# Designing a minibinder for chorismate pyruvate-lyase

The target is chorismate pyruvate-lyase from Elstera cyanobacteriorum.

Target sequence: MPWSLSLPSDASPLTVRWLTATGALTAHLETLGRVRLQVLRETLGPAAPDETAGPAAAAPGRYFIREVLMAIDGTPAVAARSLVPDGDGGPWAAVKTLRTTPLAKILYTPETTRTPFAFAALEATMALRGVTRPFIDGEHALLARRSVFTRAGVPILVSEAFLPGFWAIAA

Starting binder: MKLTKKQSDKLLLKIVMAALKIEDVFDELMEENEDTEDLEELLEKIDDQMQEMNKMVYKLEDKDQ

Predicted structure:
Amino acid sequence: MPWSLSLPSDASPLTVRWLTATGALTAHLETLGRVRLQVLRETLGPAAPDETAGPAAAAPGRYFIREVLMAIDGTPAVAARSLVPDGDGGPWAAVKTLRTTPLAKILYTPETTRTPFAFAALEATMALRGVTRPFIDGEHALLARRSVFTRAGVPILVSEAFLPGFWAIAA
Amino acid sequence: MKLTKKQSDKLLLKIVMAALKIEDVFDELMEENEDTEDLEELLEKIDDQMQEMNKMVYKLEDKDQ
Repeated sequence: MPWSLSLPSDASPLTVRWLTATGALTAHLETLGRVRLQVLRETLGPAAPDETAGPAAAAPGRYFIREVLMAIDGTPAVAARSLVPDGDGGPWAAVKTLRTTPLAKILYTPETTRTPFAFAALEATMALRGVTRPFIDGEHALLARRSVFTRAGVPILVSEAFLPGFWAIAA
Repeated sequence: MKLTKKQSDKLLLKIVMAALKIEDVFDELMEENEDTEDLEELLEKIDDQMQEMNKMVYKLEDKDQ
């Protein structure tokens, strides 16, 4: 199980600051430069085995799956993958029409609760089901975090992987 | 027509980087103008098409290798 509620004890202060930052990640990224979002893929499908086990896990089932890239000043920085229960309507219906709007714009309301972050060092070519592959160059692992957000009893899983371009900018 | 994973990754990166450059142009245009509604609408349509290009690359990728 790669997912843990704790970062390694030797994690740098920079890693701790960014991986544990609460609130909209895009707002934090905007302190580094101009943030732009590209939708890589939107599919209907099952949660992956690693997404249904460990801390901050989704239930088995079918999901609307949204995969995006967030870039800072034209540099790919964060890849994200969200699992939204498949169905018409409900408290998360707006996710299906977000387009390039960050998911964070609809996450942080008084009606939404969030689990603590779980963290992982994921094999770089397989991180977030391989959505990261176009944006890596020889890296072995990527740091990732995930959390489950719940609104009106309906949970979604949101996972974020920090790409090499992010660390180059944030350093 | 089928793409290897390496071909797919390269094309996706190129599409993403092109989209980001187009967005930079729109950012400069919107900084020059007070009324940006038409520009925002055009950019939204362009972003939709870039998403369709991403979908095509994934569809053409050989899932079996």

Every structure and binding outcome here is a computational prediction, not an assay result.

## 1. p.Asp38Glu

Does p.Asp38Glu leave the target bound more firmly than the starting binder does?

Prediction: No, about as firmly. Neither acid makes a steady target contact from this position in the binder's second helix. The starting binder remains the running best.

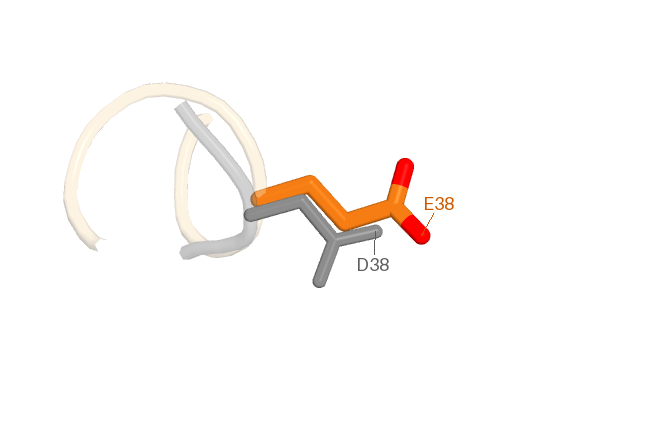
Close-up of p.Asp38Glu, old side chain gray and new orange; target residues, blue in these views, are too distant to appear. Here and below, any dashes link polar atoms that lie close in one sampled model; the description keeps to bonds found in a majority of the models.

## 2. p.Glu44Leu and p.Asp47Glu

Are p.Glu44Leu and p.Asp47Glu together deleterious to binding?

Prediction: No, they are roughly neutral. In the second helix, leucine forfeits Glu44's salt bridge to target Arg99, while the longer Glu47 adds a hydrogen bond to target Thr100. Loss and gain may cancel. Neither substitution is kept.

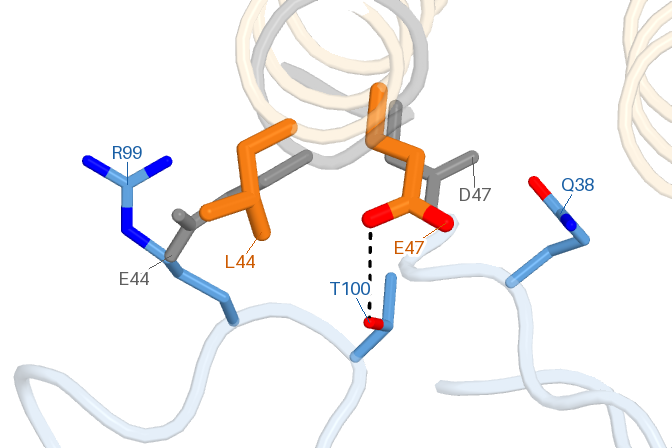
p.Glu44Leu and p.Asp47Glu with target Gln38, Arg99 and Thr100.

## 3. p.Glu31Pro

Does p.Glu31Pro leave the binder's affinity intact?

Prediction: Yes, essentially intact. Proline gives up the first-helix salt bridge between Glu31 and target Arg34, which seems dispensable, perhaps because binder Asp27 also pairs with that arginine. The running best stands.

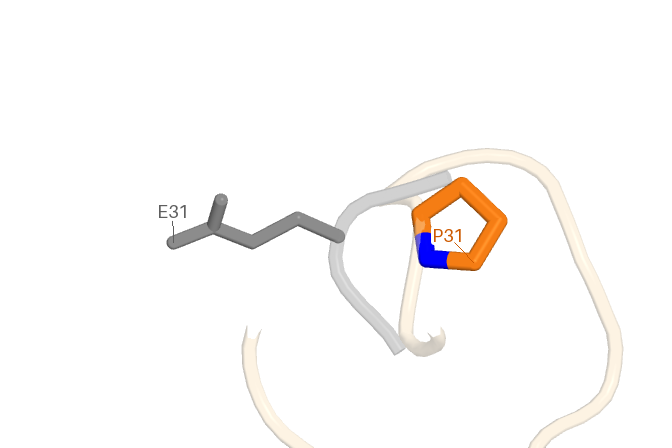
p.Glu31Pro, with the old binder laid onto the new pose and no target residue near enough to draw.

## 4. p.Asp24Tyr and p.Asp27Leu

Are p.Asp24Tyr and p.Asp27Leu likely to hurt the interaction?

Prediction: No, it probably stays the same. In the first helix, Asp24 has no steady partner, whereas tyrosine hydrogen-bonds to the backbone of target Arg34 and Asp73. Leu27 still touches target Arg34 and Arg36 but loses aspartate's salt bridges to both. This apparently even trade is not adopted.

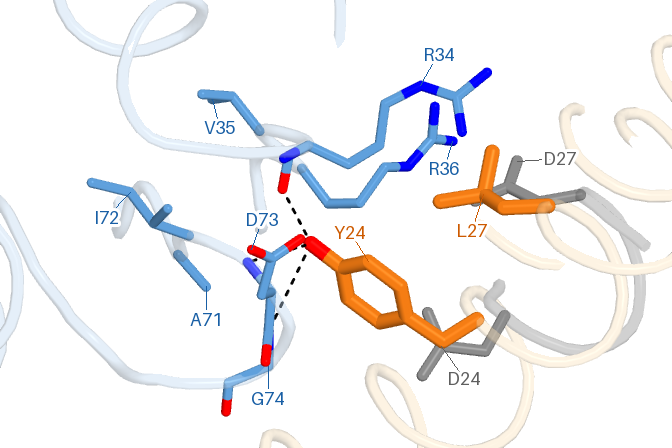
p.Asp24Tyr and p.Asp27Leu with target residues including Arg34, Arg36, Asp73 and Gly74.

## 5. p.Gln51Phe

Does p.Gln51Phe leave binding intact?

Prediction: Yes, essentially untouched. Gln51, in the second helix, rests on target Val39 and hydrogen-bonds to target Glu42. Phenylalanine lies across both and target Arg41, plausibly making up for the lost bond with broader contact. Gln51 stays.

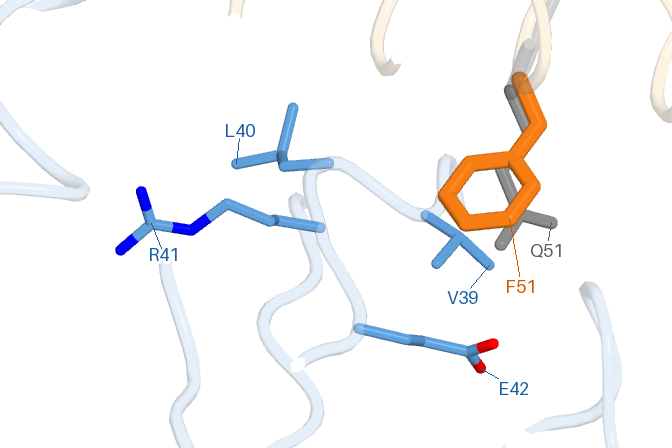
p.Gln51Phe with target Val39, Leu40, Arg41 and Glu42.

## 6. p.Val16Ala

Does p.Val16Ala hold the target more firmly than the running best does?

Prediction: No, far less firmly. Val16, in the first helix, sits against target Phe135; the smaller alanine meets target Gln38 instead. Binder Asp9 also loses target Arg133, and binder Leu12 loses target Pro134. Valine's bulk seems to seat the helix, and it is retained.

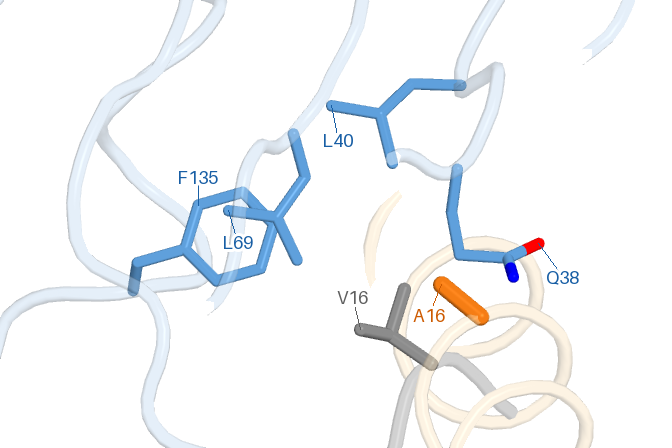
p.Val16Ala with target Gln38, Leu40, Leu69 and Phe135.

## 7. p.Asn54Ile

Is p.Asn54Ile deleterious to binding?

Prediction: No, it is about neutral. Asn54, in the second helix, hydrogen-bonds to the backbone of target Val39. Isoleucine cannot, but it leans on target Leu40 while binder Gln51 takes over the backbone bond, which may compensate. The running best is unchanged.

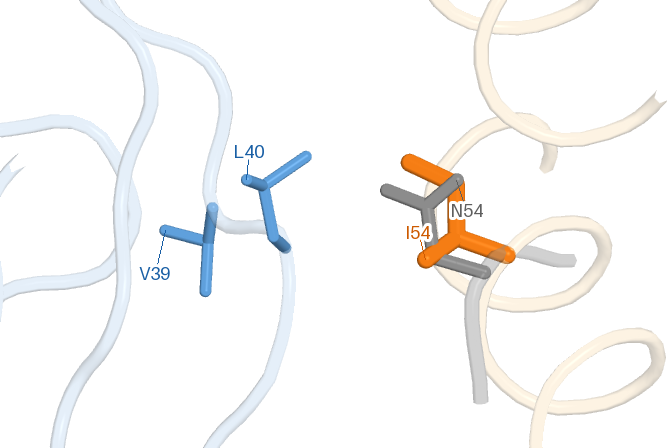
p.Asn54Ile with target Val39 and Leu40.

## 8. p.Leu13Gln

Does affinity survive p.Leu13Gln?

Prediction: Yes, it is about the same. Leu13, in the first helix, nestles against target Phe135, whereas polar glutamine only grazes that ring and target Pro134. Leucine's contact apparently contributes little, but the substitution offers no gain and is dropped.

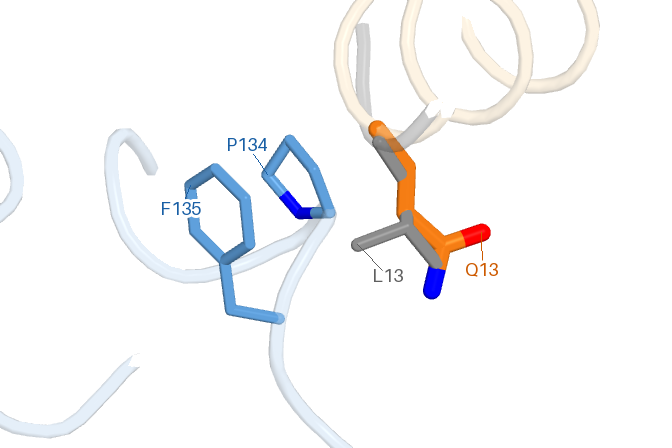
p.Leu13Gln with target Pro134 and Phe135.

## 9. p.Asn54Ala and p.Glu61Tyr

Would p.Asn54Ala with p.Glu61Tyr hurt the interaction?

Prediction: Yes, the pair likely hurts it. Alanine loses the bond to target Val39 and, unlike isoleucine, scarcely reaches target Leu40. Binder position 61, in a loop, only brushes target Arg133 with either residue. The uncompensated loss at 54 is a plausible cause, though not isolated. Both are discarded.

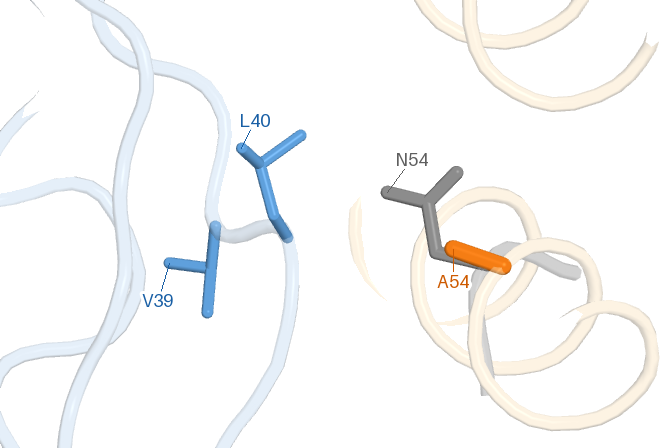
p.Asn54Ala with target Val39 and Leu40.

## 10. p.Leu43Asp

Is binding preserved with p.Leu43Asp?

Prediction: Yes, with little change. Leu43, in the second helix, barely reaches target Arg36, and aspartate finds no steady partner, so there seems little to lose. The starting binder is still the running best.

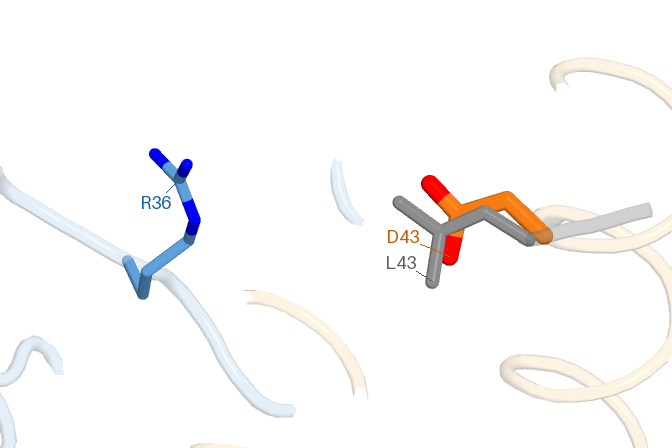
p.Leu43Asp with target Arg36.

## 11. p.Leu12Lys and p.Asn54Asp

Do p.Leu12Lys and p.Asn54Asp give a firmer hold than the running best?

Prediction: No, a weaker one. Lys12 keeps leucine's first-helix contact with target Pro134 but brings positive charge near target Arg133. Asp54 lacks asparagine's hydrogen-bond donor and loses the backbone of target Val39. Either could be responsible, and neither is kept.

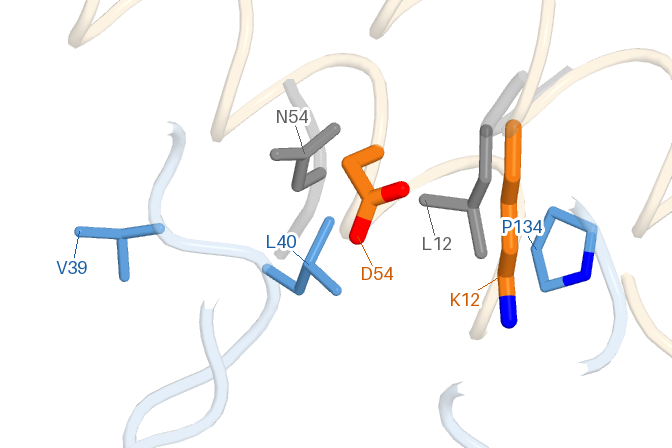
p.Leu12Lys and p.Asn54Asp with target Val39, Leu40 and Pro134.

## 12. p.Val16Trp

Is p.Val16Trp deleterious to binding?

Prediction: Yes, severely. Tryptophan keeps target Phe135 and spreads to target Gln38, Leu69 and Gly74 through Pro76. However, binder Met17 loses target Pro76, and binder Leu20 loses target Ala71. Together with the alanine design, this suggests a site with tight size limits, where extra bulk displaces neighbours. Val16 stays.

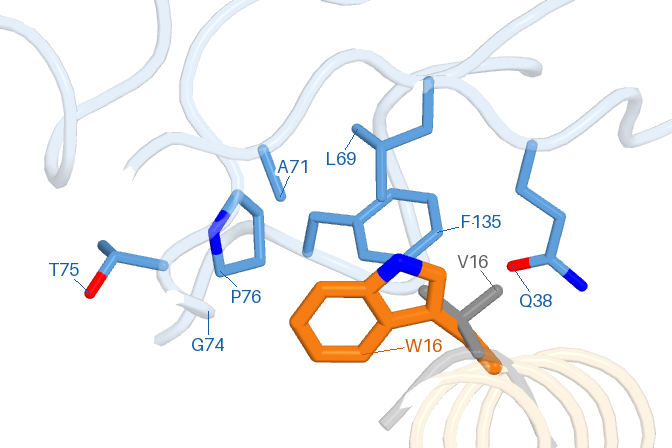
p.Val16Trp with target residues including Gln38, Leu69, Pro76 and Phe135.

## 13. p.Leu13Tyr and p.Lys55Glu

Do p.Leu13Tyr and p.Lys55Glu leave affinity intact?

Prediction: Affinity actually increases. Tyrosine extends leucine's contact with target Phe135 to target Pro134, and aromatic rings generally suit both partners. In the second helix, Lys55 has no steady contact, but Glu55 lies against target Arg41 and hydrogen-bonds to the backbone of target Glu42, despite that residue's like charge. The credit cannot be divided. This design becomes the running best.

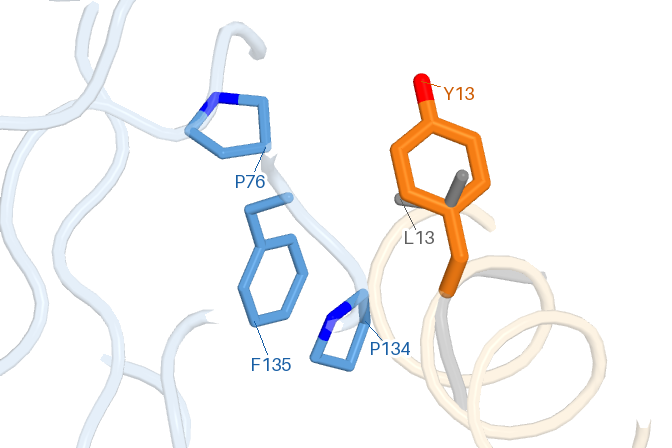
p.Leu13Tyr with target Pro76, Pro134 and Phe135.

## 14. p.Asp47Asn

Is p.Asp47Asn likely to hurt the interaction?

Prediction: No, it should help. Asparagine preserves aspartate's contact with target Thr100 and adds a hydrogen bond to target Gln38. An amide can donate as well as accept such bonds, which may explain the gain. Asn47 joins Tyr13 and Glu55 in the new running best.

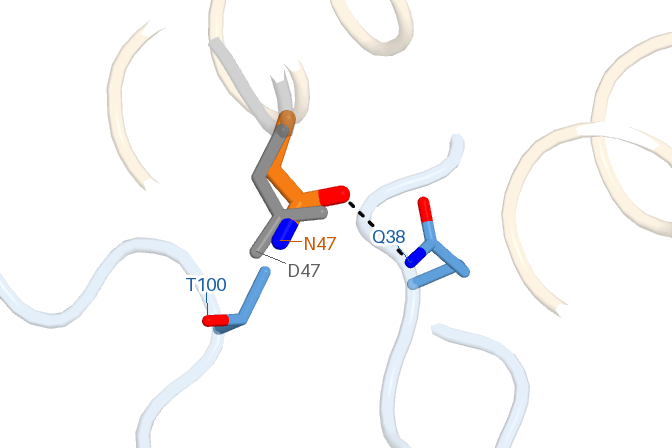
p.Asp47Asn with target Gln38 and Thr100.

## 15. p.Lys5Gly and p.Leu12Phe

Do p.Lys5Gly and p.Leu12Phe leave binding intact?

Prediction: No, they greatly impair it. Glycine removes Lys5's like charge beside target Arg133, but also most of the contact, and it can loosen a helix. Phe12 touches target Pro134 as leucine does, yet binder Tyr13 loses that proline, and binder Asn54 and Glu55 lose contacts with target Leu40 and Arg41. The contacts do not single out a cause. Both substitutions are discarded.

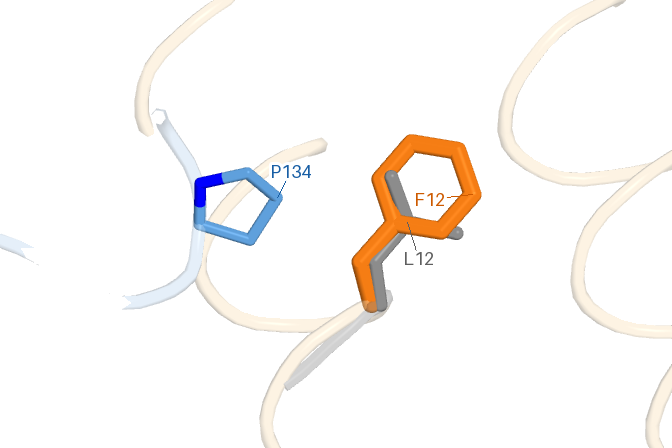
p.Leu12Phe with target Pro134.

## 16. p.Lys5His

Does p.Lys5His leave the target bound more firmly than the running best does?

Prediction: No, about as firmly. Histidine, early in the first helix, only skims target Arg133, and binder Tyr13 again loses target Pro134. Since both changes are tolerated here, they probably do not explain the previous design's fall by themselves. Lys5 stays.

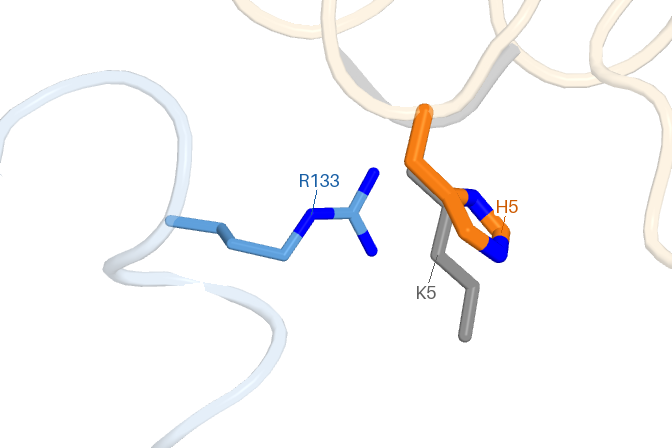
p.Lys5His with target Arg133.

## What the target wants

The overall best is design 14, carrying p.Leu13Tyr, p.Asp47Asn and p.Lys55Glu. It is predicted to bind far better than the starting binder, with a confidently modelled interface.

Final binder: MKLTKKQSDKLLYKIVMAALKIEDVFDELMEENEDTEDLEELLEKINDQMQEMNEMVYKLEDKDQ

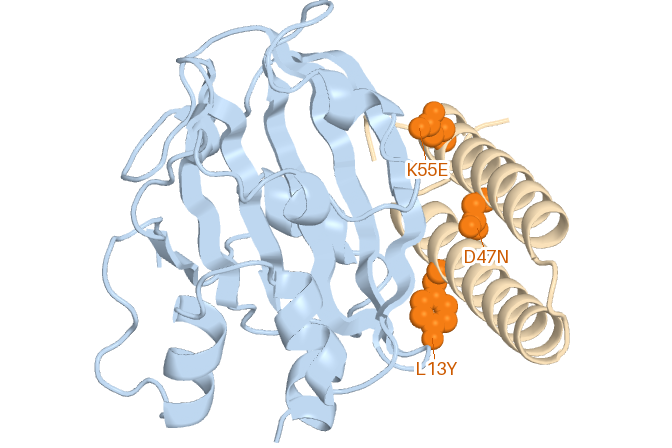
The final complex, with the target pale blue, the binder pale orange and the changed side chains as orange spheres.

On the binder's first helix, the predictions favor a medium-sized hydrophobic residue at 16, with valine against target Phe135 and Gln38. Leu12 and Tyr13 cover target Pro134, while Met17 and Leu20 extend the nonpolar face to target Pro76 and Ala71. Binder Asp9, Glu23 and Asp27 pair with target Arg133, Arg36 and Arg34, although the first two acids are never varied.

On the second helix, they favor an amide at 47 for target Gln38, and glutamate at 55 beside target Arg41, the latter tested only with Tyr13. Position 54 appears to need either a donor for the backbone of target Val39 or enough hydrophobic bulk to reach target Leu40.

The predictions most clearly disfavor alanine or tryptophan at binder position 16. They also disfavor the pairs Gly5 with Phe12, Lys12 with Asp54, and Ala54 with Tyr61. Extra contacts alone are not enough: in these models, a larger side chain can cost its neighbours their hold.